# A nanobody against a Bacillales (2Fe-2S) ferredoxin domain protein

The target was a (2Fe-2S) ferredoxin domain-containing protein from Bacillales. The site addressed here was formed mostly by helices, with a charged, polar stretch beside a small hydrophobic patch. The binder was a nanobody (VHH) of 112 residues.

Target sequence: MDLEGRSDHFLMCHGKSCTRKGAEAVTNVIRETLAERDPAKTVHTTKTWCNGQCKHGPIVILYPKGTWYRSLTPILAKQLVLATLQQQPFFNHRFYRYTKGRFQKENDPKEG

Starting nanobody: EVQLVESGGGLVQAGGSLRLSCVASGIGANLNAMAWYRQPPGNERDWVATILGDKTYYADSVKGRFTVSRDNAKNTLYLQMNSLEPEDTATYYCWDSINDIWGQGTLVTVSS

Here is the predicted structure of the unmutated complex.
Amino acid sequence: MDLEGRSDHFLMCHGKSCTRKGAEAVTNVIRETLAERDPAKTVHTTKTWCNGQCKHGPIVILYPKGTWYRSLTPILAKQLVLATLQQQPFFNHRFYRYTKGRFQKENDPKEG
Amino acid sequence: EVQLVESGGGLVQAGGSLRLSCVASGIGANLNAMAWYRQPPGNERDWVATILGDKTYYADSVKGRFTVSRDNAKNTLYLQMNSLEPEDTATYYCWDSINDIWGQGTLVTVSS
């Protein structure tokens, strides 16, 4: 794999709890959306084992930015991919971000 | 104000079939991003199937046996369950991922 052509990498948790909560559907949507919308193959994907956050699953990590997303659904996963391909931030269900050399937990405003 | 009501559960012998219905009502109800989950007795709720737009996704344990579909004219989501096994015994819930609304569930019992 040639990393020079890659701008982003989704790490998709497939630990037991994330799988039970629908990680396979999330992964399939991410990969199908990339197959349709990323012909230059600028985004890589990898299934991982447990990341230690599966109680908040399904978990997806956007590398190299270091952004963690929690409780993803198929529709949120598609929106995340589309935003990533446009080099736009995605804020829904963002759990951690990496800034100034450290991870910072997102404050979760009540949605309604 | 969205409500979801499941029906169609019951007792069925292994190898049998059952069709579950989930009727959506209220302002803002739509069937674009819906899922079925199930909760076996004494266990956590597990993802079963998702419909997102015109795409469908299935947990490995039900692929080839279950089919999710919808009828927008009737505001109804369906789960067709074929080749039922005792391990499919659970309370089945539909979920509207856009509105984050769950139904009250319908019990499916599969006898050997």
């Amino acid at each position: 794999m040639d990393l020079e052509g890659r701008s982003d990498h989704f790490l998709m948790c497939h630990g037991k709890s994330c799988t039970r909560k629908g990680a396979e559907a999330v992964t399939n949507v991410i990969r199908e959306t990339l197959a349709e919308r990323d012909p230059a193959k600028t985004v890589h994907t990898t299934k991982t084992w447990c990341n230690g956050q599966c109680k908040h699953g399904p978990i997806v990590i956007l590398y190299p930015k270091g952004t963690w997303y929690r409780s993803l659904t198929p529709i949120l996963a598609k929106q995340l991919v589309l935003a990533t391909l446009q080099q736009q931030p995605f804020f829904n269900h963002r759990f951690y971000r990496y800034t100034k050399g450290r991870f910072q937990k997102e404050n979760d405003p009540k949605e309604g | 104000e969205v409500q979801l009501v499941e029906s169609g559960g019951g007792l069925v012998q292994a190898g049998g079939s059952l069709r579950l219905s989930c009727v959506a009502s209220g302002i803002g109800a739509n069937l674009n991003a819906m899922a079925w989950y199930r909760q076996p007795p004494g266990n956590e709720r597990d993802w079963v199937a998702t419909i997102l737009g015109d795409k469908t996704y299935y947990a490995d344990s039900v692929k080839g046996r279950f089919t999710v579909s919808r009828d927008n004219a009737k505001n109804t989501l369906y789960l067709q369950m074929n080749s039922l096994e005792p391990e499919d015994t659970a309370t089945y819930y539909c979920w509207d991922s856009i509105n984050d609304i769950w139904g009250q569930g319908t019990l499916v019992t599969v006898s050997s």

Residues are numbered sequentially along each chain, not by an antibody numbering scheme. All structures and changes in binding described here were computed, and none was checked by experiment.

One part of the site ran from Thr19 to Glu32 of the target, and the other comprised Thr73, Pro74, Ile75 and Lys78. In the starting model, the nanobody's framework held the beginning of the first stretch. Its Asp46 formed a salt bridge with the target's Arg20, Trp47 made a backbone hydrogen bond to that arginine, and Tyr37 bonded to the backbone of Lys21. CDR2 reached across both parts of the site, while Ala33 of CDR1 and Trp95 and Ile98 of CDR3 lay against the target's Thr73 or Ile75.

Each variant carried one substitution and was compared with the working design, meaning the best sequence up to that point.

## CDR2 and the helix bearing Glu32

Tyr57Phe, made in the starting nanobody, was expected to reduce affinity. The binder's Tyr57 had lain along the target's Ala25, Asn28, Val29 and Glu32, and had hydrogen-bonded to Glu32. Phenylalanine keeps the ring but lacks the hydroxyl, which suggested that the bond to the carboxylate mattered. The variant could not be placed reliably on the target, so its own contacts were unknown.

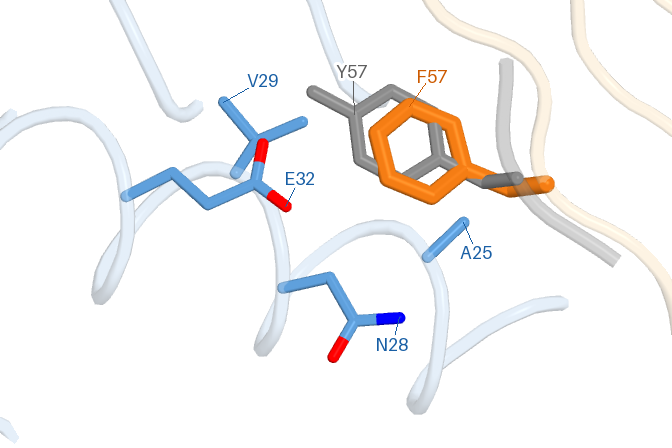
Tyr57Phe beside the target's Ala25, Asn28, Val29 and Glu32, with the old side chain in gray, the new one in orange and target residues in blue. Throughout, dashed lines are the polar contacts of just the one model drawn; the text goes by what most predictions agree on, which may be fewer bonds.

With Leu52Ile, the modelled interface deteriorated. Leu52 of CDR2 had touched the target's Val29, Pro74 and Ile75, bridging the two parts of the site. Isoleucine is the same size and similarly hydrophobic, but it branches closer to the backbone and may have filled that space less well. No dependable binding geometry emerged to test this idea.

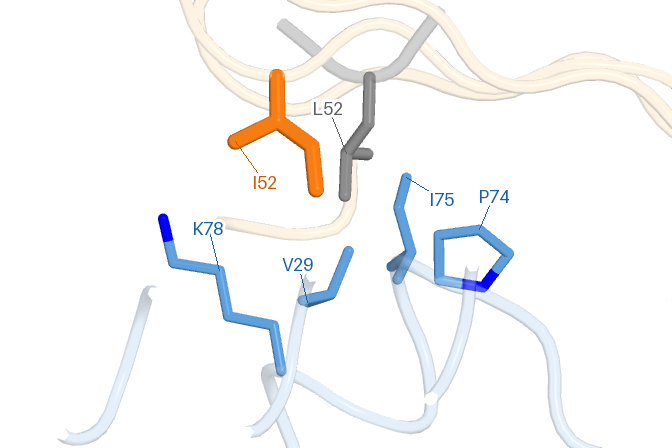
Leu52Ile with the target's Val29, Pro74, Ile75 and Lys78.

The predicted effect of Tyr57Thr was negative, and the position of the nanobody became uncertain. Threonine has a hydroxyl, but carries it on a much shorter side chain. It probably could neither reach the target's Glu32 nor cover the helix surface as the tyrosine ring had.

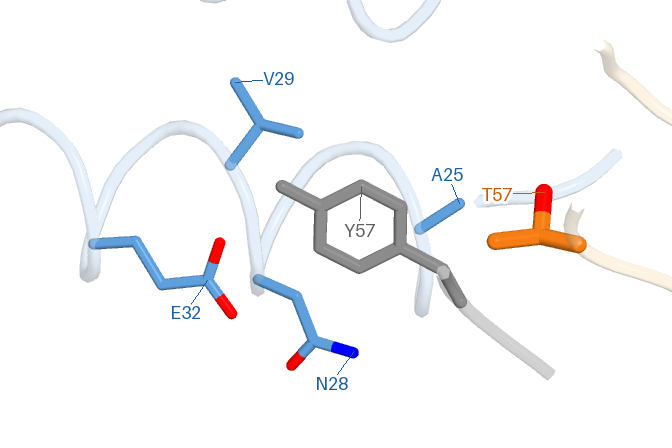
Tyr57Thr with the target's Ala25, Asn28, Val29 and Glu32.

Tyr57Ser was likewise expected to reduce affinity. Serine is smaller still and would leave little to rest against the target's Ala25 and Val29. The model did not settle on a trustworthy complex, but the two small alcohols together suggested that simply having a hydroxyl at this position was not enough.

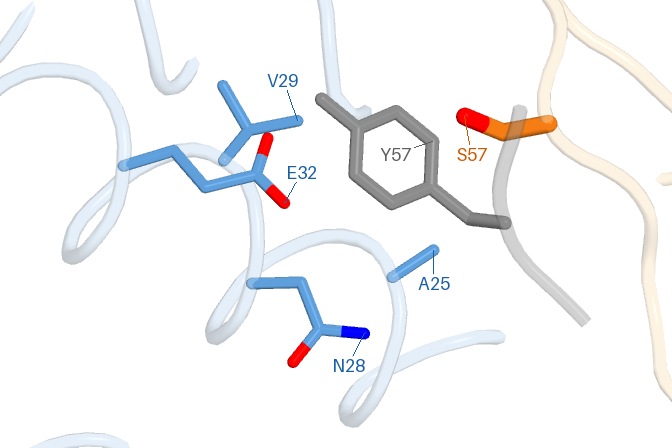
Tyr57Ser with the target's Ala25, Asn28, Val29 and Glu32.

For Tyr57Ile, the predicted effect was negative, again without a reliable structure. Isoleucine offers hydrophobic bulk, which might suit the target's Val29, but it has no flat ring and no donor for Glu32. A purely aliphatic residue appeared to be a poor match for this partly polar face of the helix.

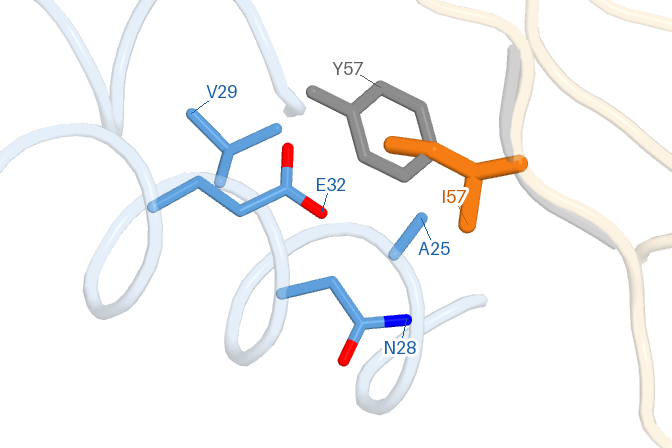
Tyr57Ile, laid onto the earlier design's pose, with the target's Ala25, Asn28, Val29 and Glu32.

Lys55Leu caused the modelled interface to deteriorate. The binder's Lys55 had formed a salt bridge with the target's Glu32, the same residue that Tyr57 engaged. Leucine removed the positive charge and put a shorter, nonpolar group next to an acid, a plausible cause of the decline, although the variant's placement was too uncertain to show it. The starting sequence remained the working design.

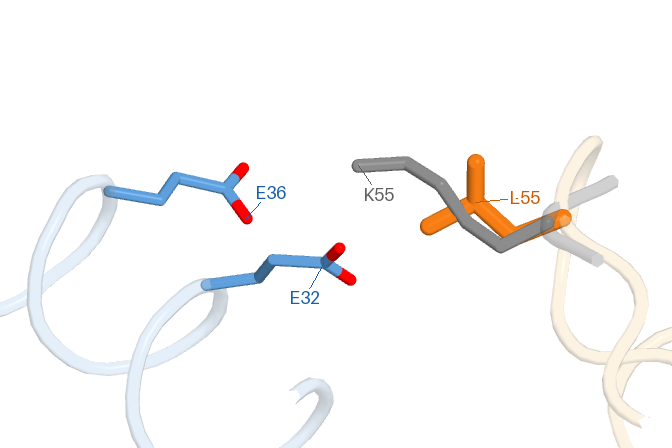
Lys55Leu with the target's Glu32 and Glu36.

## CDR3 and CDR1 around Thr73 and Ile75

Ser97Asp, in CDR3, was expected to enhance affinity. The serine had only grazed the target's Ile75. Aspartate rested against that residue and hydrogen-bonded both to its backbone and to Thr73. Backbone amides near the start of a helix often lack partners, and a short carboxylate side chain is well suited to accepting bonds from them, which may explain the gain. The binder's Leu52 lost contact with Pro74 in this model, but the variant still became the working design.

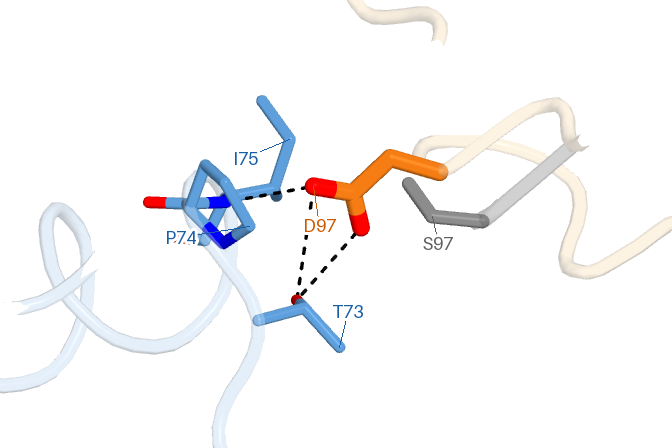
Ser97Asp with the target's Thr73, Pro74 and Ile75.

Ala33Gln, in CDR1, had a strongly negative predicted effect. The alanine's methyl group had sat directly against the target's Ile75. Glutamine is much longer and ends in a polar amide, so it probably crowded a close hydrophobic contact. No credible complex was obtained, and size could not be separated from polarity as the cause.

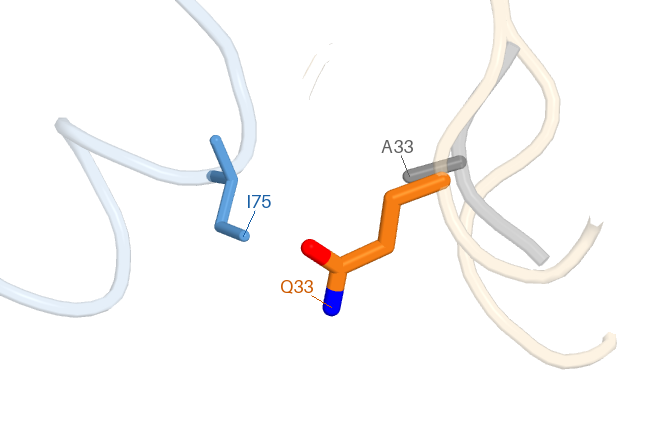
Ala33Gln with the target's Ile75.

The modelled interface improved with Ile98Leu. Both the old and the new CDR3 side chain leaned on the target's Ile75, so the local contacts did not explain the difference, though leucine's branching may have allowed a more comfortable fit. Elsewhere, the hydrogen bond from the binder's Tyr37 to the backbone of Lys21, also seen in the starting model, reappeared. Leu98 was carried forward alongside Asp97.

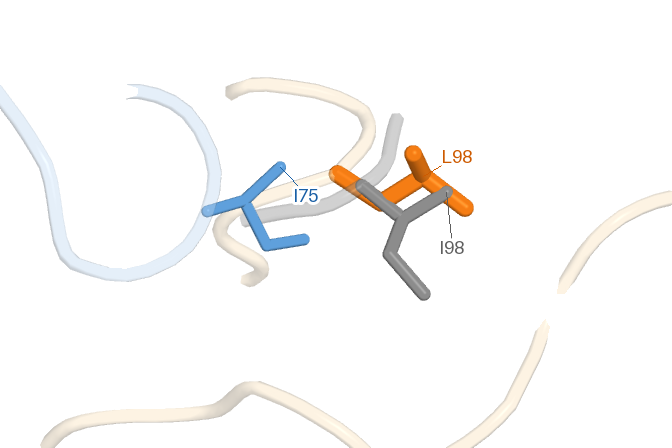
Ile98Leu with the target's Ile75.

Asp97Thr was expected to reduce affinity sharply, and it left the binding geometry unresolved. The substitution removed the carboxylate that had bonded to the target's Thr73 and the backbone of Ile75. Threonine, like the original serine, offers only a neutral hydroxyl on a shorter arm. Both comparisons therefore suggested that this spot favored the reach and charge of aspartate over polarity in general.

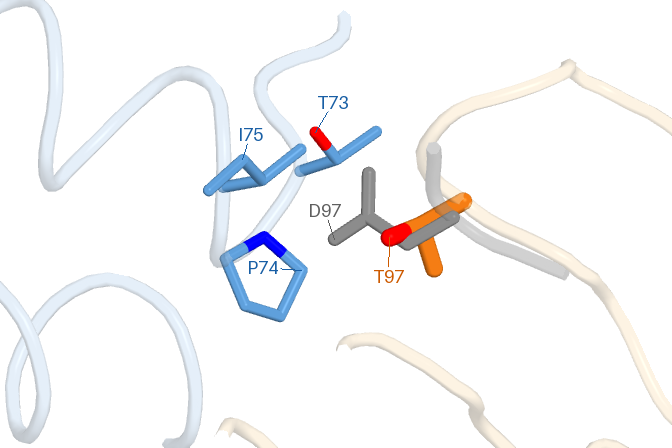
Asp97Thr with the target's Thr73, Pro74 and Ile75.

## CDR2 between Val29, Glu32 and Pro74

With Leu52Pro, the modelled interface deteriorated severely. In the working design, the binder's Leu52 touched the target's Val29 and was once more in contact with Pro74. Proline folds back onto its own backbone, so it extends less far and restricts the shape of the loop. Either property could have undone the contact, and the predicted complex was too doubtful to distinguish them.

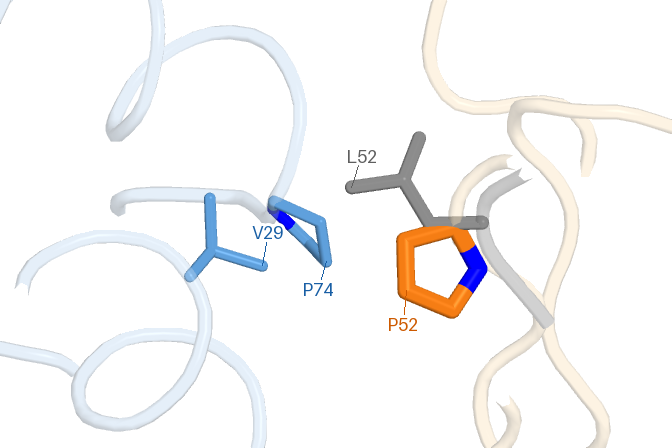
Leu52Pro, laid onto the earlier design's pose, with the target's Val29 and Pro74.

Tyr57Phe, now made in the design carrying Asp97 and Leu98, had a strongly negative predicted effect. This time the model could be interpreted. The phenylalanine ring still lay against the target's Ala25, Asn28, Val29 and Glu32, but the hydrogen bond to Glu32 was gone. Since the packing partners were unchanged, this was the clearest evidence that the tyrosine's hydroxyl made a major contribution.

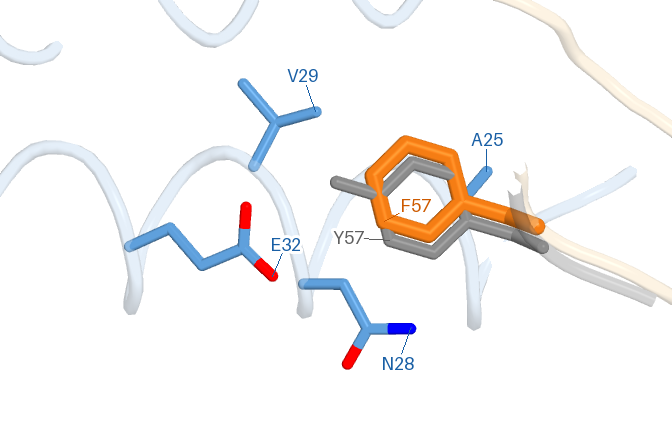
Tyr57Phe in the Asp97/Leu98 background, with the target's Ala25, Asn28, Val29 and Glu32.

Tyr57Lys was expected to reduce affinity by a wide margin. A lysine could in principle pair with the target's Glu32, yet no convincing arrangement of the two proteins was found. Its flexible chain lacks the broad surface of a ring. Taken together, the substitutions at position 57 implied a need for both aromatic packing and a well-placed hydrogen-bond donor.

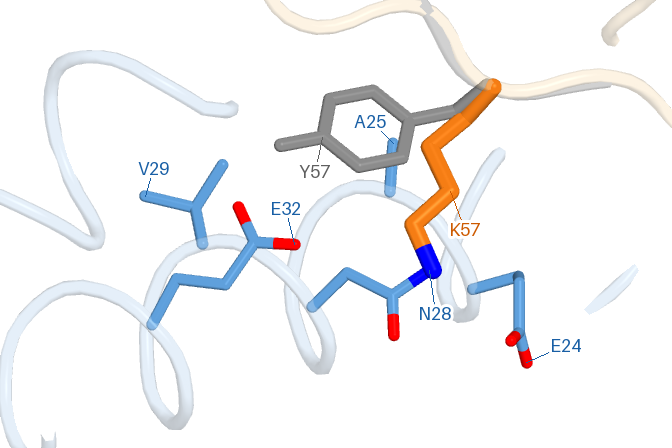
Tyr57Lys, laid onto the earlier design's pose, with the target's Glu24, Ala25, Asn28, Val29 and Glu32.

Leu52Phe improved the modelled interface greatly. Where leucine had reached the target's Val29 and Pro74, phenylalanine kept those partners and extended to Ile75 and Lys78. A large, flat ring can cover a proline, branched hydrophobic residues and the aliphatic part of a lysine at once. The space apparently rewarded reach, consistent with the poorer results for isoleucine and proline. The binder's Lys55 lost its salt bridge to Glu32, though it still touched that residue. Phe52 joined the working design.

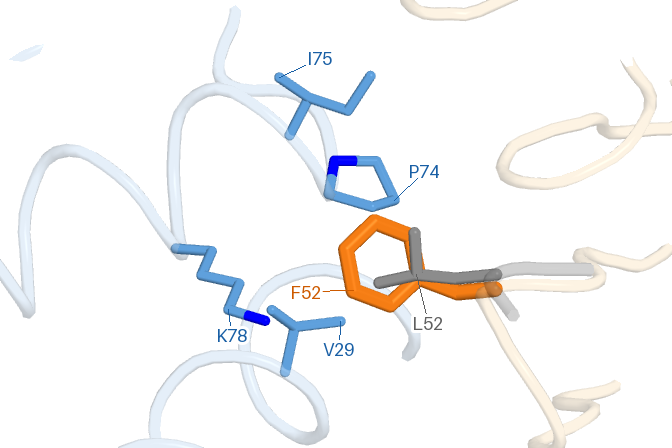
Leu52Phe with the target's Val29, Pro74, Ile75 and Lys78.

Lys55Arg left predicted affinity essentially unchanged. Arginine kept the contact with the target's Glu32 and restored the salt bridge, while the framework's Trp47 lost its contact with Lys21. These changes may have offset each other, or an exposed salt bridge may have been worth little. Given the earlier leucine result, the position seemed to prefer a long, basic side chain without depending on a fixed ion pair. Lys55 was retained.

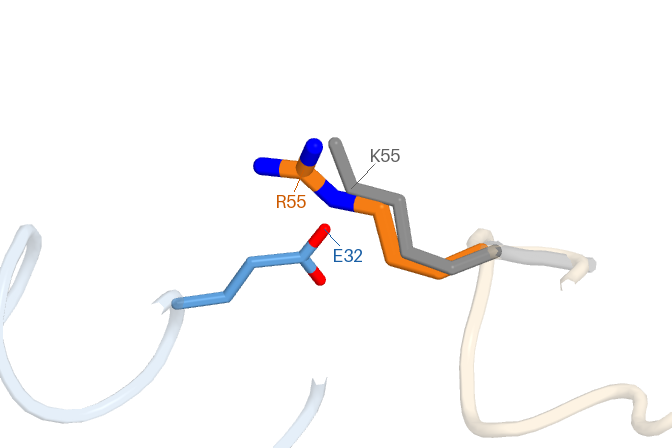
Lys55Arg with the target's Glu32.

## CDR1 near Lys78

The predicted effect of Asn32Tyr was neutral. The binder's Asn32 had made no consistent contact with the target, and the larger tyrosine only brushed Lys78. An aromatic ring at the rim of the site probably buried too little surface to help, so the asparagine stayed.

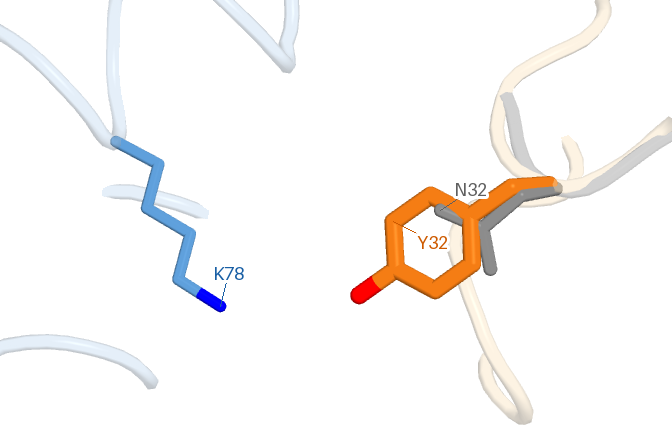
Asn32Tyr with the target's Lys78.

## The assembled interface

The best design overall was Leu52Phe/Ser97Asp/Ile98Leu. Its predicted affinity was far better than that of the starting nanobody, and its interface was modelled with confidence.

Final nanobody: EVQLVESGGGLVQAGGSLRLSCVASGIGANLNAMAWYRQPPGNERDWVATIFGDKTYYADSVKGRFTVSRDNAKNTLYLQMNSLEPEDTATYYCWDDLNDIWGQGTLVTVSS

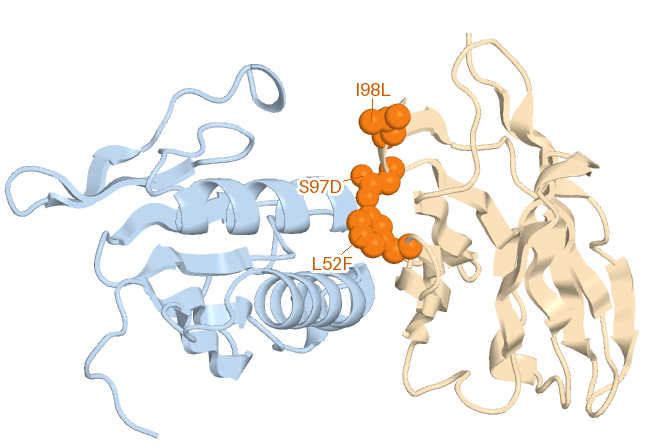
The whole final complex, with the target in pale blue, the binder in pale orange and the side chains that differ from the start as orange spheres.

## What this target wants from a binder

The predictions favored hydrophobic cover for the patch formed by the target's Val29, Pro74 and Ile75. Phenylalanine at binder position 52 spanned that patch and reached Lys78, while a small Ala33 and an aliphatic Leu98 closed around Ile75. Beside them, aspartate at position 97 was the preferred partner for Thr73 and the Ile75 backbone.

Along the helix bearing Glu32, the models favored tyrosine at position 57, with its ring on the surface and its hydroxyl on the acid, and either lysine or arginine at position 55. The framework contacts of Tyr37, Asp46 and Trp47 around the target's Arg20 and Lys21 were present in the final model, as were those of Thr50 with Ala25 and Trp95 with Thr73. None of these residues was substituted, so their individual importance remained untested.

The predictions argued against every tested replacement of Tyr57, against isoleucine or proline at 52, leucine at 55, glutamine at 33 and a small alcohol at 97. Extra bulk was favored where it met the hydrophobic patch broadly, as at position 52, and brought no predicted benefit at the rim, as at position 32.